How can a small antibody domain grip a helical surface that mixes aromatic and aliphatic side chains with charged groups and backbone hydrogen-bonding sites? Covering nonpolar surface is generally rewarding, but any polar group shut away from water needs a new partner. This was the problem posed to a nanobody (VHH) by a site on an aminoglycoside phosphotransferase from Micromonospora.

Target sequence: MAFLDWDLAGPGRRIEDVAFAGWHWSALGGEADPAELARRCRLLCDAYEVAAPGVSLPRGDLVAVMLDQLDGTWRGIEAGADRDEPGMRRLRAAGAVDTVRGWHGWLRRHRATVEAALAAT

Starting nanobody: QVQLVESGGGSVQAGGSLRLSCAASGSTLSTYDMAWFRQAPGKGREGVAVITPGFLTFDAVKGRFTISQDNAKNTLYLQMNSLKPEDTAMYYCAAGRPSRDWPKRWSSGSGLYWGQGTQVTVSS

Backbone model:
């Protein structure tokens, strides 16, 4: 599957790869549909388990992992800008920290909805 | 491998607008992070805007530039408004496989597939 070929793999971090793909491939914030996020995440989990026989992803942890990734993203931009990294300064000046924090806040507010939809069917 | 070809560059006066296009072939854009970078004379290449497969966007030019993508045409766009002489640069389309270190790839340009660039010149 083409999007599973992208460079998401790190040793032994399967749920983190799926979480990243799930939110990165989805709309977040604004009028984005939490049920659509859950549907895409379910498809990714199913595809991963088909491709990796014997793996059962801890799907109940998925949103928590996504929130950690979003938090780490804006903190990483801020830390890089504080270290005077030119590209990170430009991202902060363009509002990227606030943008990612907005995605984080949206997902946090809709967490229960997404987790319930992941558990359905 | 994805191949990327930019077009739509040219000369405009300050305050003008341009729309850049990036036609992709050899792969579909819908699975990549897509970006525009620019390089002014004597400067390093810097990120301008990014769009994810989920259409999440960043732009470094505070609302003057809008990145968008038409998956049916396999084409990336950059709408550039209120152009200033400081926007003069070679503009590059870039594609990257999504990575958890995407802010670093955005800032450095490492590990991306690149087009040949299109020149934008903004006169005062």
């Amino acid at each position: 599957m083409a999007f599973l070929d992208w460079d998401l793999a790190g040793p032994g971090r399967r749920i983190e790869d799926v979480a990243f793909a799930g939110w990165h491939w989805s709309a977040l914030g604004g009028e984005a549909d939490p049920a659509e996020l859950a549907r895409r995440c379910r498809l990714l989990c199913d595809a991963y388990e088909v491709a990796a026989p014997g793996v059962s992803l801890p799907r109940g942890d998925l949103v928590a992992v996504m929130l950690d990734q979003l938090d780490g993203t804006w903190r990483g931009i801020e830390a890089g800008a504080d270290r005077d990294e030119p590209g990170m300064r430009r991202l902060r000046a363009a509002g990227a920290v606030d943008t990612v924090r907005g995605w984080h806040g949206w997902l946090r507010r809709h967490r229960a909805t997404v987790e319930a939809a992941l558990a359905a069917t | 491998q994805v191949q990327l070809v930019e077009s739509g560059g040219g000369s405009v006066q300050a305050g003008g607008s341009l729309r850049l296009s990036c036609a992709a072939s050899g792969s579909t854009l819908s699975t990549y992070d897509m970006a525009w970078f620019r390089q002014a004379p004597g400067k390093g290449r810097e990120g301008v805007a990014v769009i994810t497969p989920g259409f999440l966007t960043f732009d470094a030019v505070k609302g003057r530039f809008t990145i968008s993508q038409d998956n049916a045409k396999n084409t990336l766009y950059l709408q550039m408004n209120s152009l200033k002489p400081e926007d003069t640069a070679m503009y590059y389309c870039a594609a990257g496989r999504p990575s958890r270190d995407w802010p670093k790839r955005w800032s450095s340009g490492s590990g991306l597939y690149w087009g040949q660039g299109t020149q934008v010149t903004v006169s005062s």

All structures and binding effects here were computed, and none was checked by experiment. Residues are numbered sequentially along each chain, not by an antibody scheme. Every mutation was made in the binder, on the current lead, meaning the best design up to that point.

## Variant 1: P98I+W102V

With P98I+W102V, predicted binding was far weaker, and the starting design remained the current lead. In the binder's CDR3, Pro98 had rested against target Phe20 and His24, while Trp102 had touched those same residues as well as target Trp23, Thr73 and Val100. The variant could not be placed reliably. Losing a rigid proline and a broad indole plausibly undermined this aromatic contact, though the two effects could not be separated.

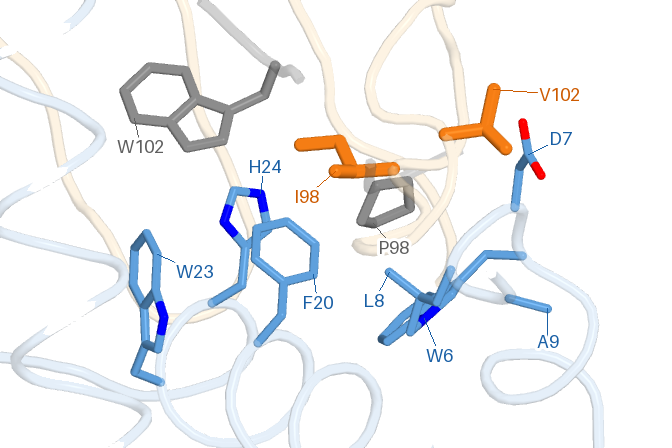
P98I+W102V is laid onto the earlier pose near target Phe20, Trp23 and His24, with old side chains gray, new ones orange and target residues blue. Here and below, any dashes link polar atoms that lie close in one sampled model; a bond that most other predictions lack is treated as absent in the text.

## Variant 2: R97E+R100L+W106F

The calculation favored R97E+R100L+W106F, which became the current lead. In CDR3, binder Arg100 had formed salt bridges with target Glu16 and Asp17 and touched Phe20, but had also sat near the like charge of target Arg13. Leucine kept the Phe20 contact and reached target Gln69, suggesting that nonpolar packing could replace a mixed electrostatic arrangement.

Binder Phe106 met target Leu91 as the tryptophan had, and position 97 went from grazing target Asp5 to having no persistent partner. Elsewhere, binder Phe58 gained target Ala94 and Gly95, while binder Trp102 lost target Phe20, Trp23 and His24. No single mutation could be credited.

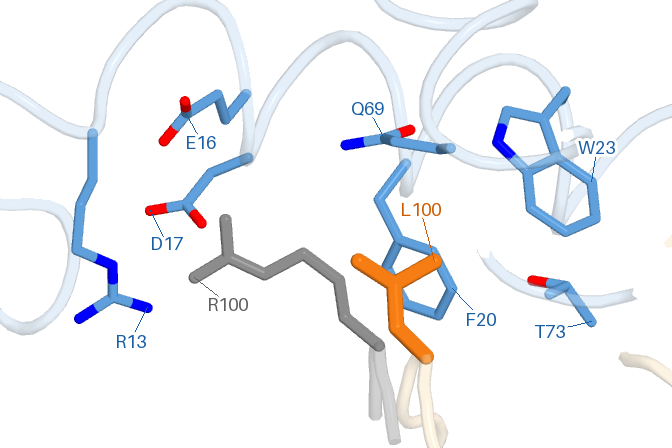
R100L is shown with target Arg13, Glu16, Asp17, Phe20 and Gln69.

## Variant 3: P98T

P98T made the modelled interaction much weaker and was discarded. Binder Pro98 had lain against target Phe20, His24 and Trp25, whereas threonine reached only His24. Binder Trp102 regained target Phe20 and His24, and binder Phe58 lost target Gly95. Proline probably supplied both a nonpolar surface for the aromatic rings and a restraint on the shape of CDR3.

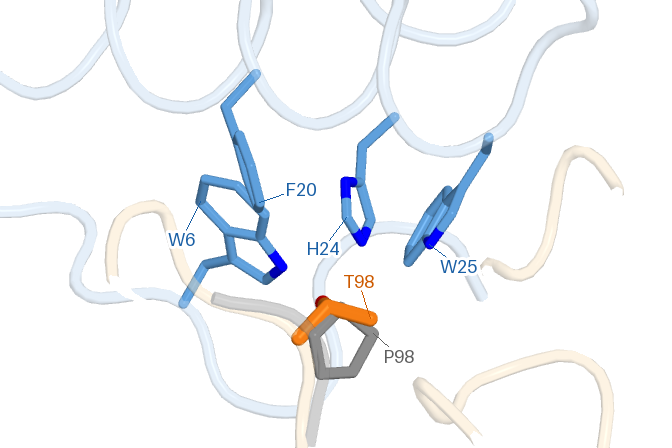
P98T is shown beside target Phe20, His24 and Trp25.

## Variant 4: T52G

T52G was strongly disfavored by the calculation, so the current lead stood. In CDR2, binder Thr52 had packed against target His24 and hydrogen-bonded to its backbone. No dependable pose emerged with glycine. Removing the side chain may have left a gap beside the histidine and made the loop more flexible.

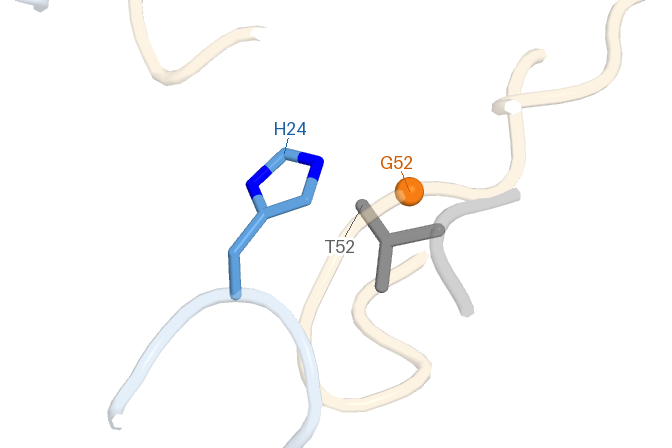
T52G is laid onto the earlier pose next to target His24.

## Variant 5: G54N

G54N left predicted binding about the same and was not retained. The CDR2 asparagine preserved glycine's backbone-to-backbone hydrogen bond with target His24 and added packing against target His24 and Trp103. Other contacts appeared, including binder Ala60 with target Arg90, but the losses included binder Thr52's hydrogen bond and binder Leu56's contact with target Trp23. These changes may have roughly cancelled.

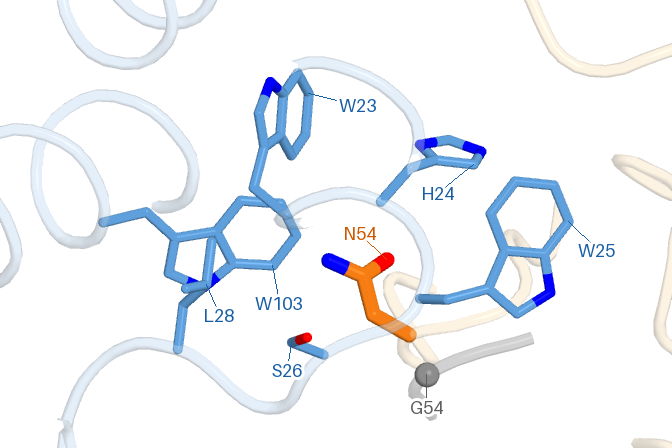
G54N is shown with target Trp23, His24, Trp25 and Trp103.

## Variant 6: L56N+D59R

Predicted binding fell sharply with L56N+D59R, and neither mutation was kept. In CDR2, binder Leu56 had nestled among target Trp23, Ala27, Leu28 and Trp103, while binder Asp59 had only brushed target Ala94. The variant had no trustworthy pose. A polar amide would seem poorly suited to that greasy patch, although the charge reversal could also have contributed.

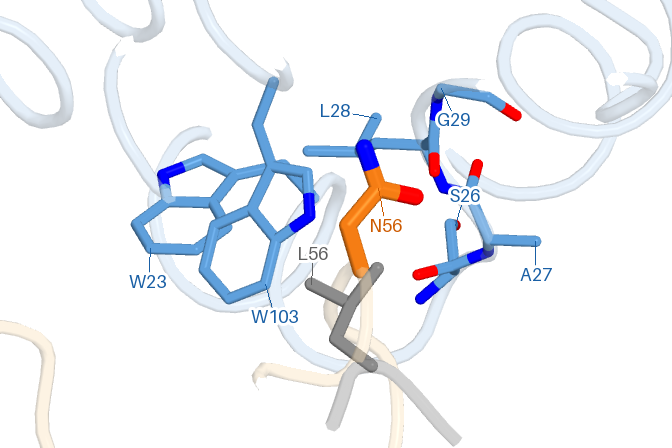
L56N is laid onto the earlier pose among target Trp23, Ala27, Leu28 and Trp103.

## Variant 7: L56G+S99N

For L56G+S99N, the modelled interaction was far weaker, leaving the current lead in place. Glycine removed the leucine side chain from the same hydrophobic patch, whereas binder Ser99 in CDR3 had made only glancing contact with target Phe20. Lost leucine packing seemed the likelier cause, but the mutations were paired and the new geometry was uncertain.

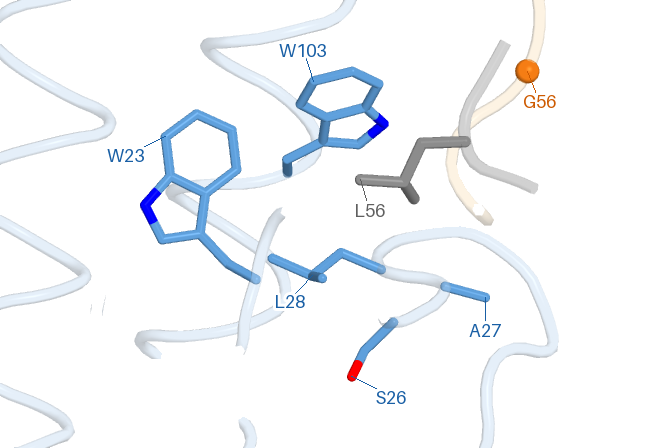
L56G is shown with target Trp23, Ala27, Leu28 and Trp103.

## Variant 8: T52I+L112Y

T52I+L112Y strengthened predicted binding, and both mutations were carried forward. Binder Ile52 still packed against target His24 but lacked threonine's hydrogen bond. Taken with T52G, this suggested that bulk mattered more here than the hydroxyl. Binder position 112, in CDR3, had no lasting target contact before or after.

The pose also shifted. Framework residues Glu46 and Ala60 of the binder met target Arg90, and the backbone of binder Gly47 hydrogen-bonded to it. Meanwhile, target His24 lost its hydrogen bond with binder Gly54 and its packing with binder Asp33, and binder Leu56 left target Trp23. Which mutation drove the gain was unresolved.

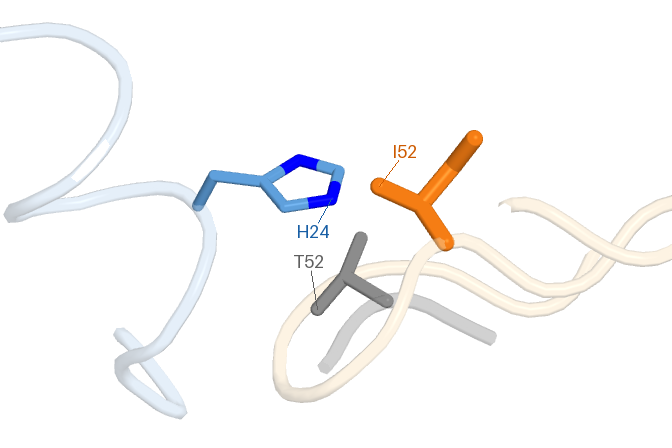
T52I is shown beside target His24.

## Variant 9: D33E+G54S+S99T

The calculation disfavored D33E+G54S+S99T, and the set was dropped. In CDR1, binder Glu33 kept aspartate's hydrogen bond to target His24 and added packing there. Binder Ser54 lost glycine's faint contacts with target residues His24 through Leu28, while binder Thr99 skimmed target Phe20 as serine had. Binder Phe58 gained target Leu91 but lost target Ala96 and Thr99. A less snug CDR2 was one possible explanation.

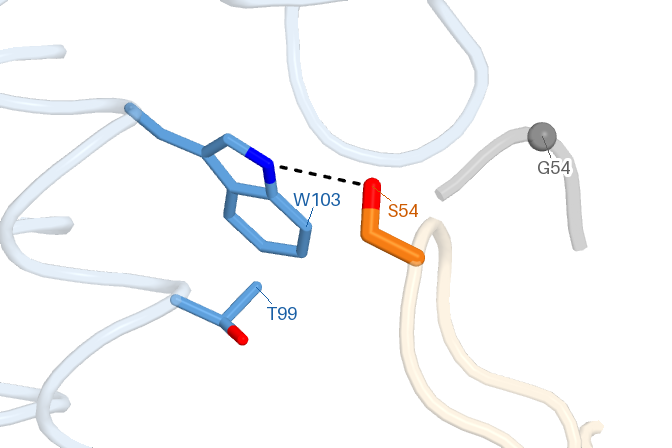
G54S is shown near target Thr99 and Trp103, with the old binder laid onto the new pose.

## Variant 10: S107F

S107F greatly weakened the modelled interaction and was rejected. Binder Ser107, in CDR3, had sat against target Gly87 and Met88 and hydrogen-bonded to the Met88 backbone. Phenylalanine yielded no reliable placement. Its ring could not supply that bond and was probably too large for such a close approach to the helix.

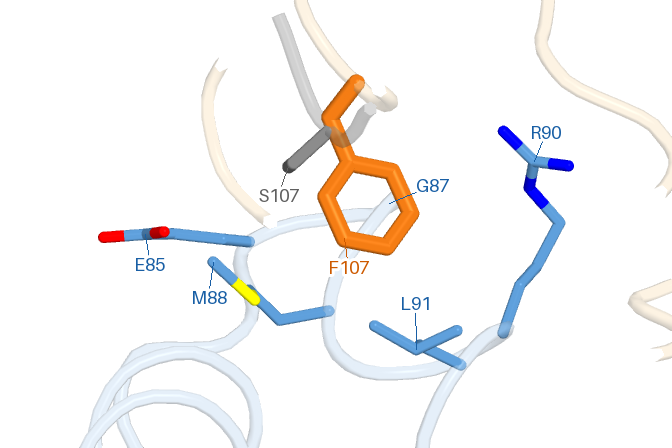
S107F is shown with target Glu85, Gly87, Met88 and Arg90.

## Variant 11: D33N+F55Y

With D33N+F55Y, predicted binding was much weaker, so the current lead was unchanged. Binder Asn33 retained the hydrogen bond to target His24. In CDR2, binder Phe55 had contacted target Trp23, Leu28 and Trp103, but tyrosine held no steady contact, and the bond from binder Gly47 to target Arg90 also disappeared. The added hydroxyl may have been unwelcome in a nonpolar setting, though losing the charge at position 33 could also have mattered.

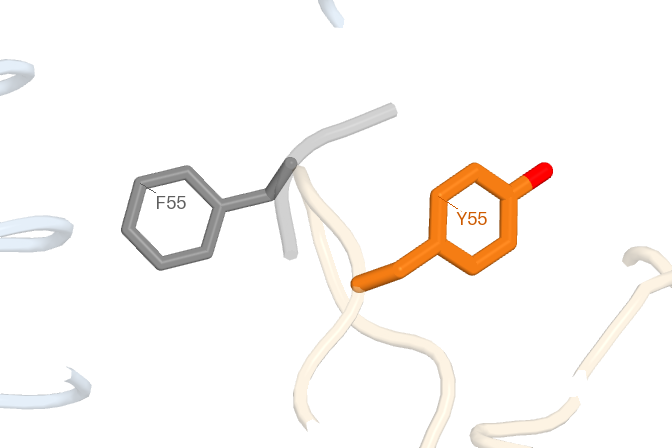
F55Y is shown with the old binder laid onto the new pose and no target residue near enough to draw.

## Variant 12: S107N

The modelled interaction got stronger with S107N, which joined the current lead. Asparagine preserved serine's packing against target Gly87 and Met88 and its bond to the Met88 backbone. It added hydrogen bonds to target Glu85 and the Gly87 backbone. An amide can both donate and accept hydrogen bonds, and this one apparently had the reach to match the polar groups where a target loop entered a helix.

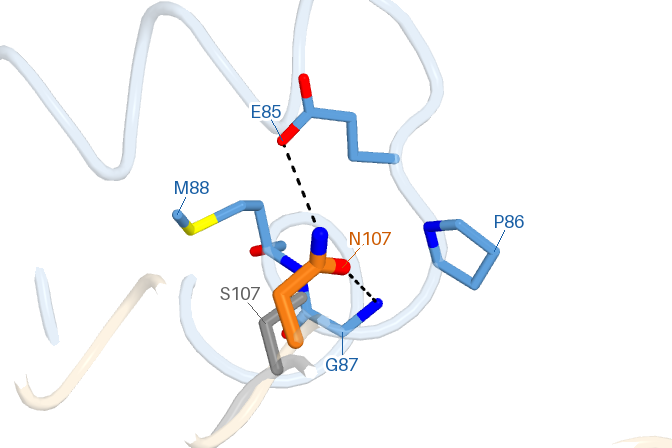
S107N is shown with target Glu85, Pro86, Gly87 and Met88.

## Variant 13: S99F+K104Y+N107K

S99F+K104Y+N107K was heavily disfavored by the calculation and went no further. Binder Ser99 had lightly touched target Phe20, binder Lys104 had leaned on target Met88, and binder Asn107 had bonded to target Glu85, Gly87 and Met88. No convincing pose was found. Lysine probably could not reproduce the amide's network, but either new aromatic ring might also have disturbed CDR3.

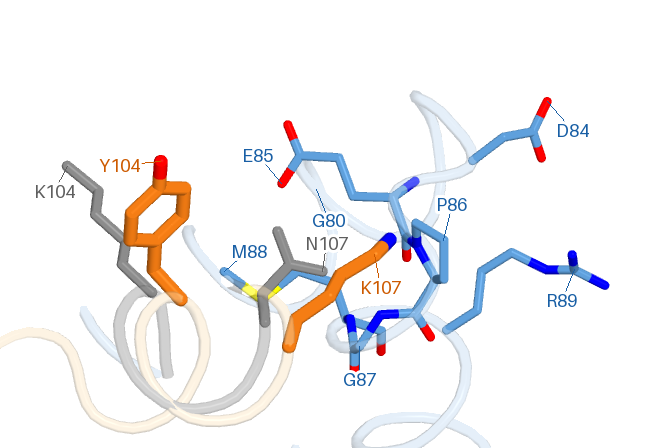
K104Y+N107K is laid onto the earlier pose near target Asp84, Glu85, Gly87 and Met88.

## Variant 14: N107W

N107W gave far weaker predicted binding, and asparagine stayed. The mutation removed the amide that had engaged target Glu85 and the Gly87 and Met88 backbone, and the complex could not be modelled with confidence. As with phenylalanine, a bulky ring seemed a poor match for this compact polar site.

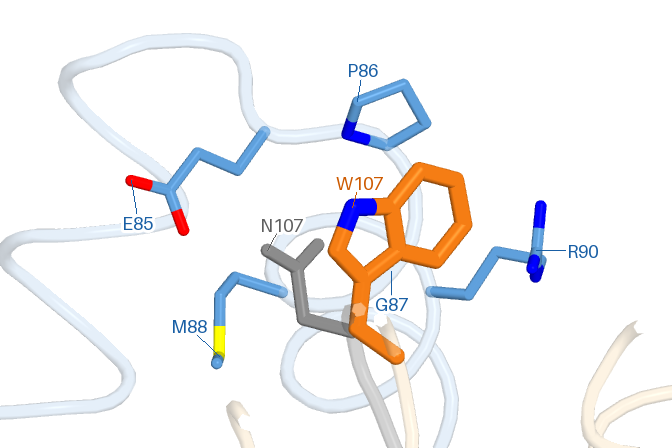
N107W is shown with target Glu85, Gly87, Met88 and Arg90.

## Variant 15: L56Y

The modelled interaction was essentially unchanged by L56Y, which was not adopted. In the current lead, binder Leu56 touched target Thr99 and Trp103. Tyrosine kept only the Trp103 contact, and binder Trp102 lost target Thr73. An aromatic ring could apparently stand in for leucine against the target tryptophan, without adding any benefit.

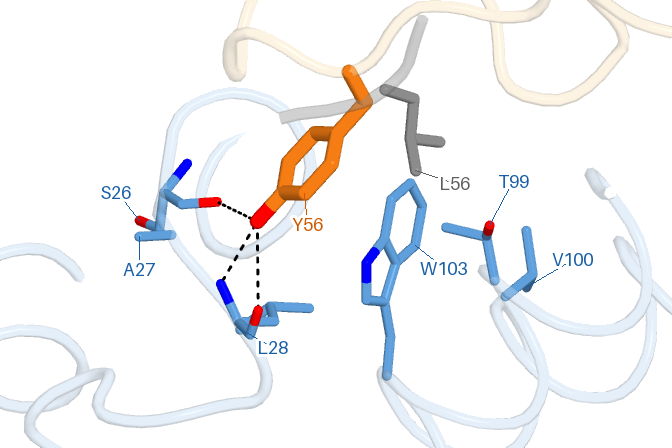
L56Y is shown with target Leu28, Thr99, Val100 and Trp103.

## Variant 16: D33N+L56G

Predicted binding became much weaker with D33N+L56G, and the pair was set aside. Binder Asn33 again kept the hydrogen bond to target His24, while Gly56 lost leucine's hold on target Thr99 and Trp103. The missing packing offered a ready explanation, but each mutation had also appeared in an earlier disfavored pair, and neither was tested alone.

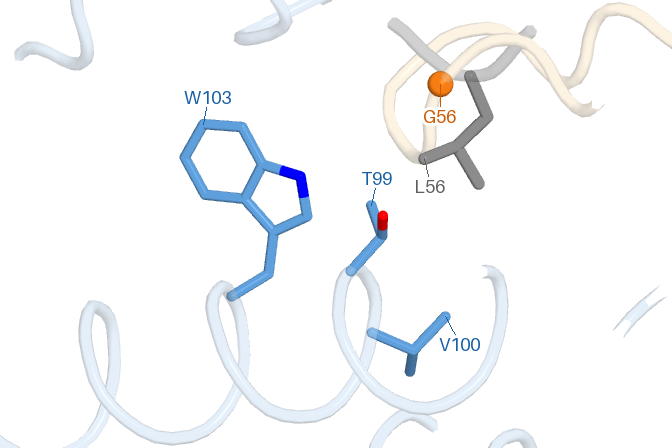
L56G is shown beside target Thr99, Val100 and Trp103.

## Variant 17: G54K+F58L

G54K+F58L was neither favored nor disfavored by the calculation, and the current lead was retained. Binder Gly54 had grazed target Ser26 and Ala27, whereas lysine lay against target Trp25. Binder Phe58 had spanned target Leu91, Ala94, Gly95, Ala96 and Thr99, of which leucine reached only Ala96. The lysine contact, with a new one between binder Phe55 and target Ser26, may have offset that loss.

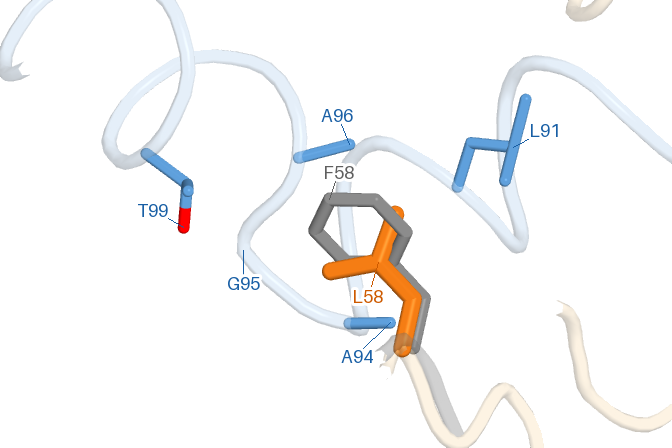
F58L is shown with target Leu91, Ala94, Gly95, Ala96 and Thr99.

## The final design

The best design overall was variant 12, carrying T52I+R97E+R100L+W106F+S107N+L112Y. Its predicted binding was far stronger than that of the starting nanobody, and its interface was modelled with confidence.

Final nanobody: QVQLVESGGGSVQAGGSLRLSCAASGSTLSTYDMAWFRQAPGKGREGVAVIIPGFLTFDAVKGRFTISQDNAKNTLYLQMNSLKPEDTAMYYCAAGEPSLDWPKRFNSGSGYYWGQGTQVTVSS

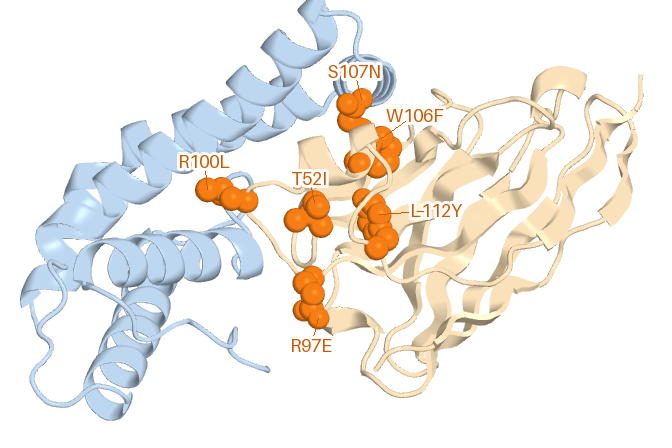
The whole final complex is shown with the target pale blue, the binder pale orange and the side chains that differ from the start as orange spheres.

## What this target wants from a binder

Around target Phe20, His24 and Trp25, the predictions favored compact nonpolar side chains. Binder Pro98 and a side chain at position 52 had the clearest support, while Ile52 and Leu100 arrived within favored combinations. Binder Pro53 added packing, and Asp33 hydrogen-bonded to the histidine. Every variant that replaced Asp33 was disfavored, although all carried other mutations.

Hydrophobic contact continued with binder Phe55 and Leu56 against target Trp103, binder Phe58, Trp102 and Phe106 around target Leu91, and binder Pro103 against target Ile77 and Met88. The calculation tolerated tyrosine at binder position 56, asparagine at 54, and leucine at 58 when paired with lysine at 54. At the polar edge it favored a small amide at binder position 107, facing target Glu85 and the adjacent backbone, while binder Glu46 and Gly47 held target Arg90 through a salt bridge and a backbone hydrogen bond.

The predictions argued against glycine at binder position 52, threonine at 98 and large aromatics at 107. With less certainty, because other mutations came along, they also argued against glycine or asparagine at 56, tyrosine at 55, valine at 102 and lysine at 107.